The target is bacterial adenylyl-sulfate kinase.

Target sequence: MKILVYGLSGSGKTTFCKFLTKQNKNLIHFEADLVREAFDDWSFDNDARERQAARLLSLCKLANLQNKIALADFICPFDKFRDDYDIKIFMNTINKSKYADTDKIFEKTKNFDFEIKNFNYNKIIKKILNEF

Starting minibinder sequence: MKEEVELPWRAKSVKEVEFIRDPERPELITGFKIHFKNGIIFDFTGFENSYVKSFTEDEDGIVTLVIEEEN

Every structure and binding effect described here is computed, not measured.

## Round 1: V5K

Does V5K leave the target bound more firmly than the starting design does?

No, about as firmly, by prediction. The binder's Val5, on its first strand, rests against target Lys61 and Leu62, whereas lysine finds no lasting partner. Other contacts come and go, and a new one between binder Trp9 and target Phe39 may help offset the loss. The starting design remains the template, the best design so far, on which each substitution is made.

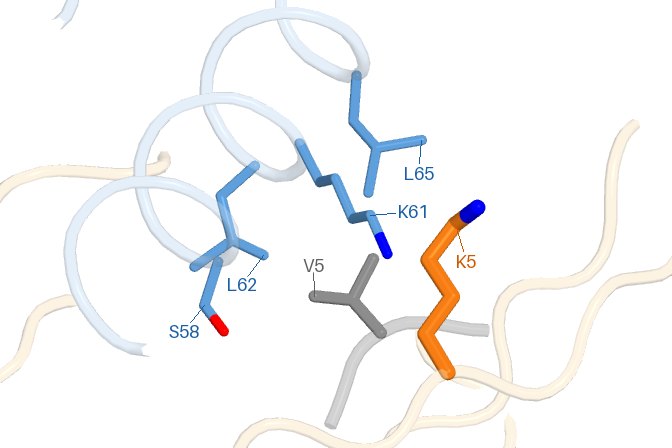
V5K near target Lys61 and Leu62, with the old side chain in gray, the new in orange and target residues in blue. These views use one predicted model apiece and draw its polar contacts as dashes; the text goes by what most predictions agree on, which may be fewer bonds.

## Round 2: F32E/F42M

Is the F32E/F42M variant worse at binding than the template?

Yes, it is predicted to be worse. In the template, Phe32 meets target Leu62, and Phe42 meets target Leu34, Ala38 and Leu59. The variant cannot be placed reliably on the target. A charge beside leucine and the loss of a broad ring could each weaken this nonpolar packing, but their effects are not separated.

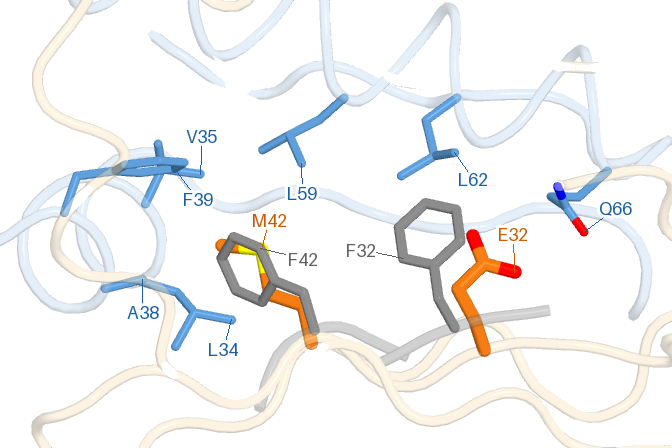
F32E/F42M with target Leu34, Ala38, Leu59 and Leu62.

## Round 3: F44L

Would you keep the F44L variant or drop it?

Drop it; predicted binding suffers. Phe44, on the binder's fourth strand, lies against target Leu59, Leu62 and Gln66, and its backbone hydrogen-bonds to that glutamine. With leucine, no dependable binding arrangement emerges. Leucine is also hydrophobic, which suggests that the ring's reach or flat shape matters.

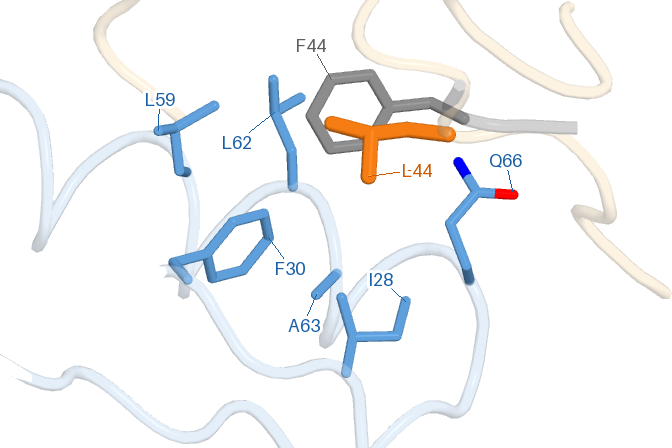
F44L among target Phe30, Leu59, Leu62 and Gln66.

## Round 4: F47D

Is binding gained or reduced with F47D?

Neither; predicted binding is about unchanged, and the template stays. The binder's loop residue Phe47 touches target Leu65 and Gln66, while aspartate holds no consistent contact. Meanwhile binder Trp9 settles against target Phe39, Ser58 and Leu62, which may compensate for the missing ring.

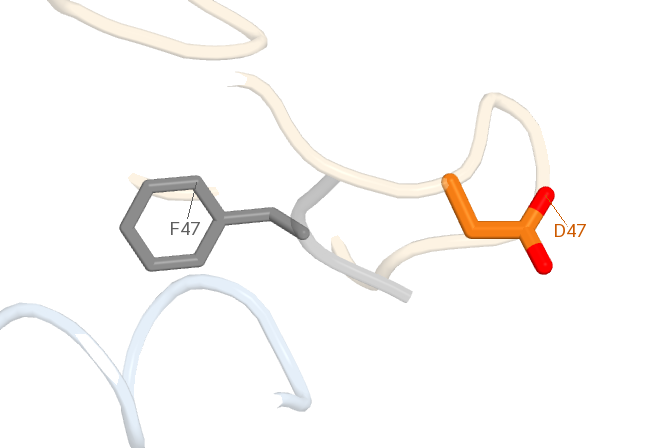
F47D, with the old binder overlaid on the new pose and no target residue near enough to draw.

## Round 5: F36M/F44W

Can you say whether F36M/F44W raises binding?

It doesn't; it lowers predicted binding. The template's Phe36 covers target Ala38 and Phe39, and its Phe44 covers target Leu59, Leu62 and Gln66. The variant's placement is too uncertain to give contacts. Flexible methionine may fit loosely, or bulky tryptophan may crowd the target helix, or both.

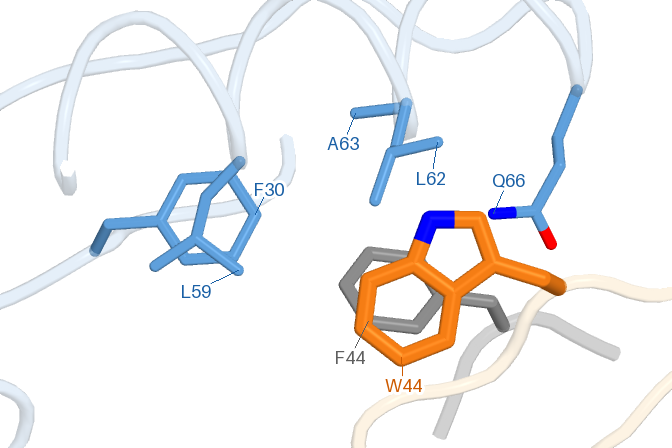
F44W beside target Phe30, Leu59, Leu62 and Gln66.

## Round 6: F42N

Does F42N give a firmer hold on the target than the template has?

No, the predicted hold is far weaker. Phe42, on the binder's fourth strand, bridges target Leu34, Ala38 and Leu59, all in helices. With asparagine there is no trustworthy bound structure. A short, polar amide probably cannot cover this hydrophobic patch, and would shed water without finding hydrogen-bond partners.

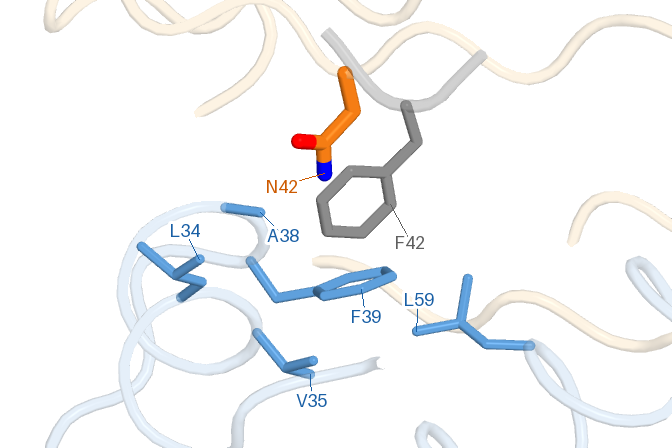
F42N facing target Leu34, Ala38 and Leu59.

## Round 7: E3L

Is the E3L variant a poorer binder than the template?

No, it is predicted to be better, and it becomes the template. Both Glu3 and Leu3, on the binder's first strand, lean on target Leu65. The likely advantage is that leucine offers this nonpolar partner a matching surface with no charge to keep hydrated. The backbone hydrogen bond to target Gln66 also passes from binder Phe44 to binder Asp43.

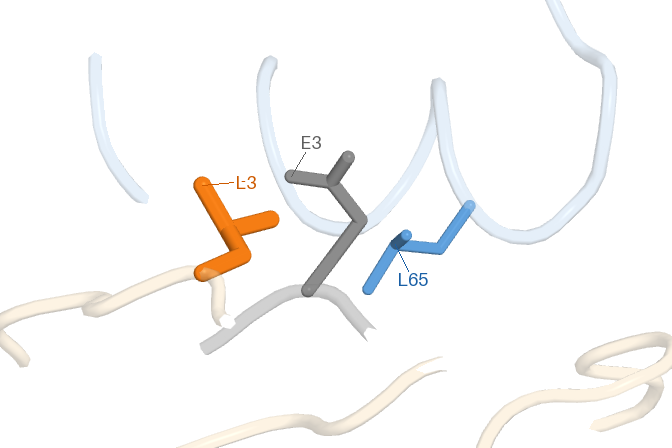
E3L next to target Leu65.

## Round 8: S13A/I67L

Should S13A/I67L be kept or dropped?

Dropped; modelled binding suffers. In a binder loop, Ala13 touches target Phe39 as serine did, and on the binder's sixth strand Leu67 touches target Leu65 as isoleucine did. Elsewhere, binder Val5 loses target Leu62 and binder Phe44 loses target Phe30. The fit may have shifted, though neither substitution can be singled out.

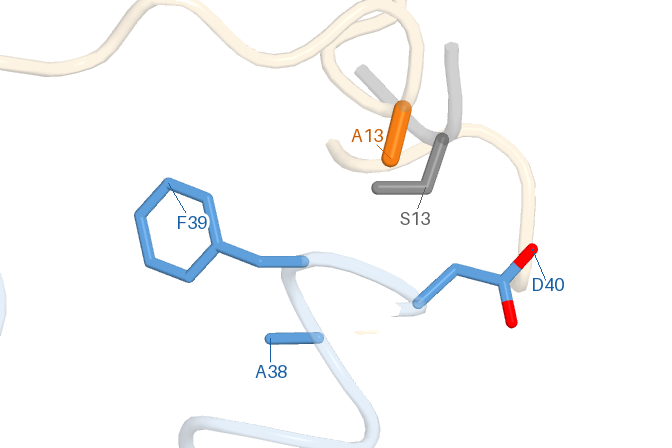
S13A near target Ala38, Phe39 and Asp40.

## Round 9: F47Y/E48S

Is binding gained or reduced with F47Y/E48S?

Reduced, according to the prediction. Binder Phe47 sits against target Leu65 and Gln66, but tyrosine only grazes target Gln66 and Asn67. Binder position 48 makes little contact as either residue. The backbone hydrogen bonds from binder Asp43 and Thr45 to target Gln66 also disappear. Since F47D is tolerated, a disturbance of the adjoining strand seems a likelier cause than losing phenylalanine itself.

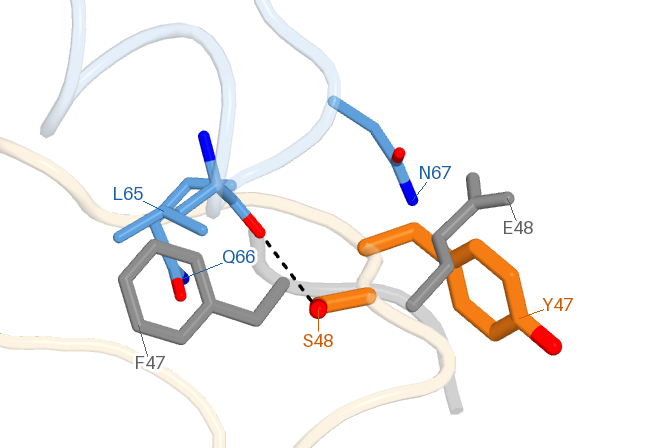
F47Y/E48S by target Leu65, Gln66 and Asn67, with the old binder overlaid on the new pose.

## Round 10: D22N

Does D22N raise binding?

It doesn't; computed binding falls. This binder loop position has no stable contact with the target as either charged aspartate or neutral asparagine. At target Gln66, binder Phe44 gains a contact while binder Asp43 loses its backbone hydrogen bond. The contacts do not clearly explain the result.

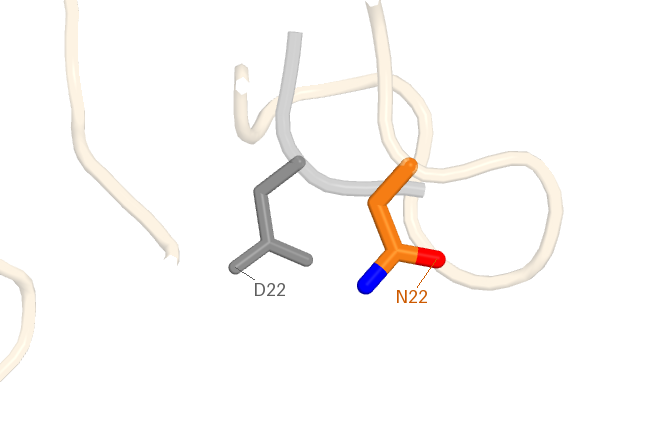
D22N, with no target residue close enough to show.

## Round 11: D43N/F44Y

Is the target bound more firmly with D43N/F44Y than with the template?

No, far less firmly in the prediction. Binder Asp43 makes a backbone hydrogen bond to target Gln66, which asparagine merely brushes. Binder Tyr44 retains target Leu59 and Leu62 but exchanges target Phe30 for Gln66. Its hydroxyl may be costly to bury among nonpolar side chains, although D43N could also be responsible.

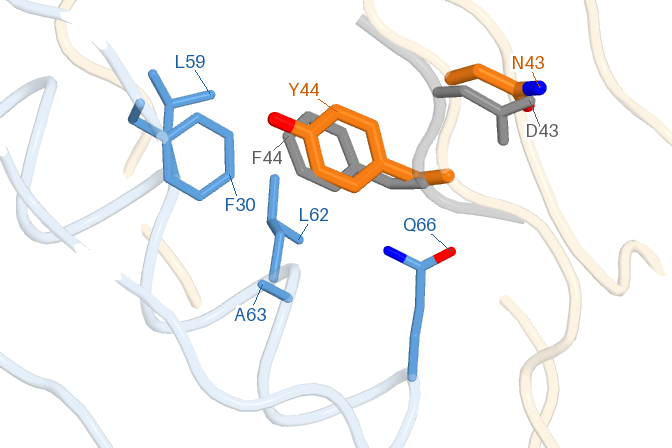
D43N/F44Y with target Phe30, Leu59, Leu62 and Gln66.

## Round 12: I67W

Is the I67W variant worse at binding than the template?

Yes, it is expected to be worse. Binder Trp67 still meets target Leu65, and new contacts appear elsewhere, but binder Asp43 and Thr45 lose their backbone hydrogen bonds to target Gln66. The large ring may nudge the binder's sheet out of position, at a cost the added packing does not repay.

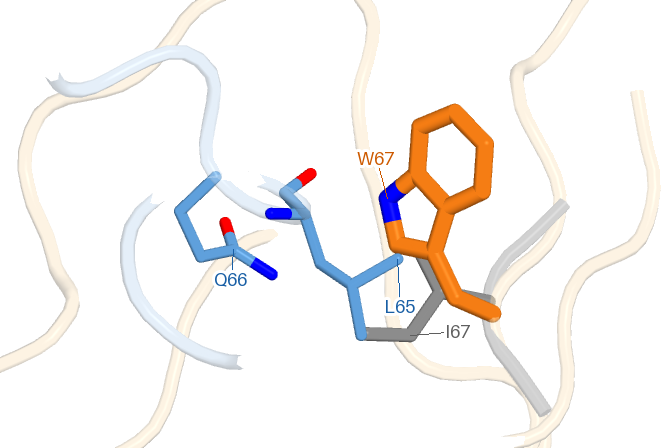
I67W near target Leu65 and Gln66, with the old binder overlaid on the new pose.

## Round 13: F36W

Would you keep F36W or drop it?

Drop it; predicted binding suffers greatly. Phe36, on the binder's third strand, fits against target Ala38 and Phe39, and the tryptophan variant has no convincing position on the target. There may be too little room against this helix for a fused double ring.

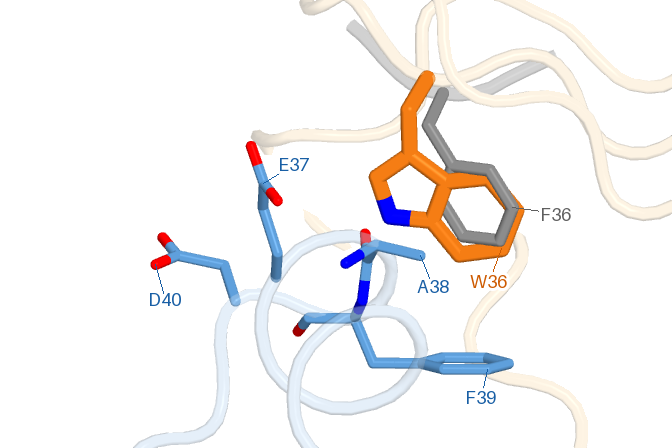
F36W by target Ala38 and Phe39, with the variant overlaid on the earlier design's pose.

## Round 14: P8S/F36H

Is binding gained or reduced with P8S/F36H?

Gained, by a large predicted margin, so both substitutions join E3L in the template. Binder Pro8 rests on target Arg55, whereas Ser8 forms a backbone hydrogen bond to it. Removing proline's constraint may let the first strand settle closer, and binder Leu7 now reaches that arginine too.

Binder His36 preserves the contacts with target Ala38 and Phe39 using a smaller, more polar ring. Binder Val14 also gains target Phe39, while binder Ile67 leaves target Leu65. This round cannot divide the credit between the substitutions.

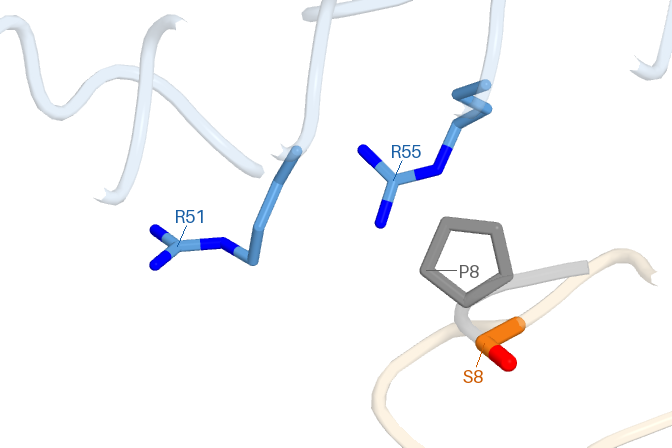
P8S beside target Arg51 and Arg55.

## Round 15: I34E

Would you say that I34E raises binding?

It doesn't; it sharply lowers predicted binding. Ile34, on the binder's third strand, only skims target Phe39, yet with glutamate the complex cannot be modelled with confidence. So faint a contact hardly explains the loss. A charge here might disrupt the binder's own packing or sit badly beside the hydrophobic interface.

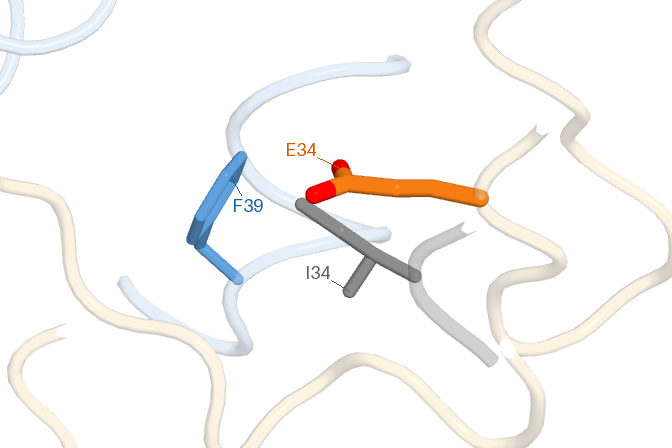
I34E near target Phe39.

## Round 16: S13A/H36F

Does S13A/H36F hold the target more firmly than the template does?

No, less firmly, as modelled. Binder Ser13 hydrogen-bonds to the backbone of target Phe39; alanine, lacking a hydroxyl, keeps only the packing. The binder's restored Phe36 touches target Ala38 and Phe39 as histidine does, but binder Val14 loses target Phe39. Ser13, His36 or both therefore appear to help the template.

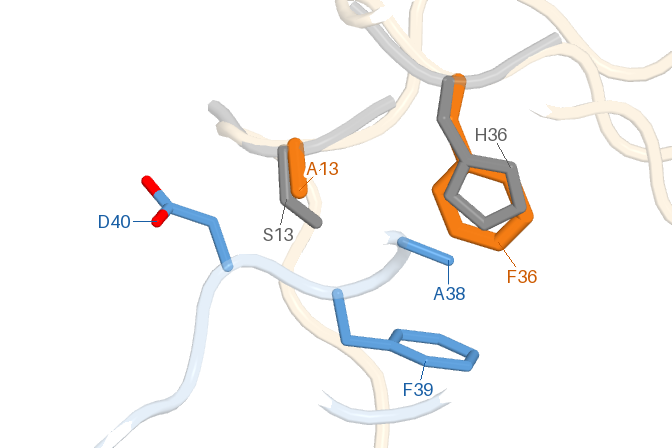
S13A/H36F with target Ala38, Phe39 and Asp40.

## Round 17: L3M/F44Y

Is L3M/F44Y worse at binding than the template?

Yes, far worse by prediction. Binder Met3 keeps target Leu65 and adds target Lys61, and binder Tyr44 has the same partners as phenylalanine. Farther off, target Phe39 loses its hydrogen bond from binder Ser13 and its contact with binder Val14. Both variants containing F44Y fare very poorly, which casts suspicion on the hydroxyl, although neither tests it alone.

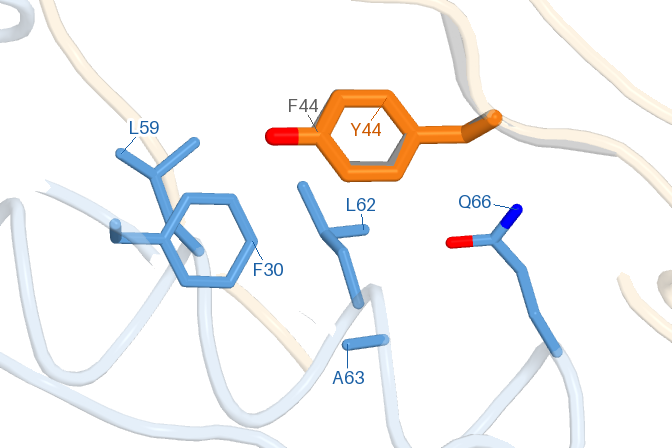
F44Y among target Phe30, Leu59, Leu62 and Gln66.

## Round 18: T45D

Would you keep the T45D variant or drop it?

Either way; predicted binding hardly shifts, and the template retains Thr45. On the binder's fourth strand, aspartate preserves threonine's backbone hydrogen bond to target Gln66 and also bonds to it through the side chain. That bond may simply replace ones both groups would otherwise make with water.

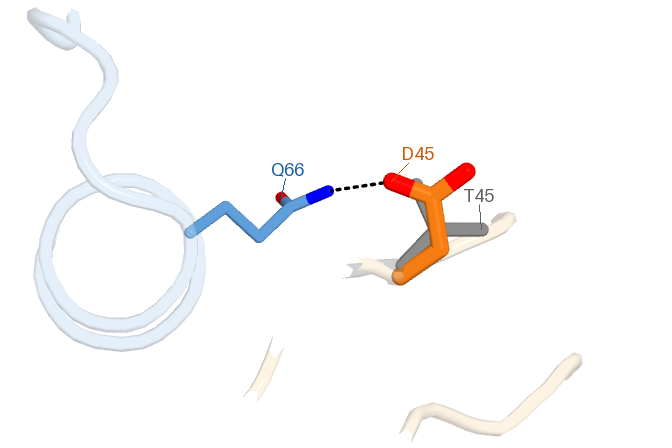
T45D next to target Gln66.

## The resulting design

The best design overall carries E3L/P8S/F36H. It is predicted to bind far better than the start, with a confidently modelled interface.

Final sequence: MKLEVELSWRAKSVKEVEFIRDPERPELITGFKIHHKNGIIFDFTGFENSYVKSFTEDEDGIVTLVIEEEN

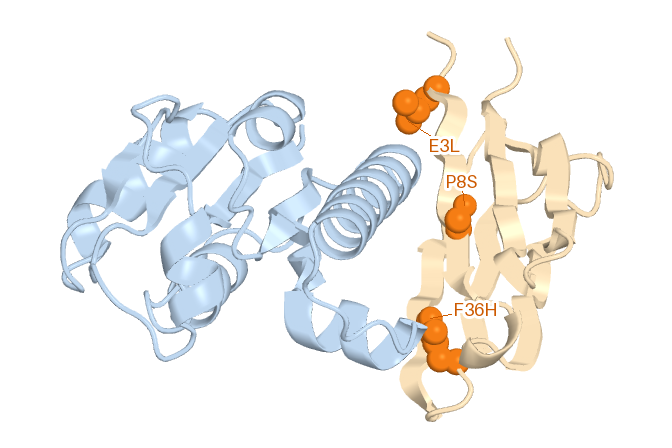
The final complex, with the target in pale blue, the binder in pale orange and the side chains changed by E3L/P8S/F36H as orange spheres.

## What the target wants

The predictions favor a hydrophobic face laid across the target's helices, centered on phenylalanines at binder positions 42 and 44. Phe42 covers target Leu34, Val35, Ala38, Phe39 and Leu59, while Phe44 covers target Phe30, Leu59, Leu62 and Gln66. Binder Phe32 adds contact with target Leu62, and leucine at binder position 3 suits target Leu65 better than glutamate does.

Around this center, they favor binder Ser8 and His36 together, giving a backbone bond to target Arg55 and a compact ring against target Ala38 and Phe39. The hydrogen bonds from binder Ser13 to target Phe39, and from the fourth strand's backbone to target Gln66, also seem worth preserving.

On the binder, the predictions argue against asparagine at 42, glutamate at 34, leucine at 44, tryptophan at 36 or 67 and, for unclear reasons, asparagine at 22. Tyrosine or tryptophan at 44 and glutamate at 32 look unfavorable too, though only in paired substitutions. Positions 5, 45 and 47 accept the charged residues tried there, with no predicted gain.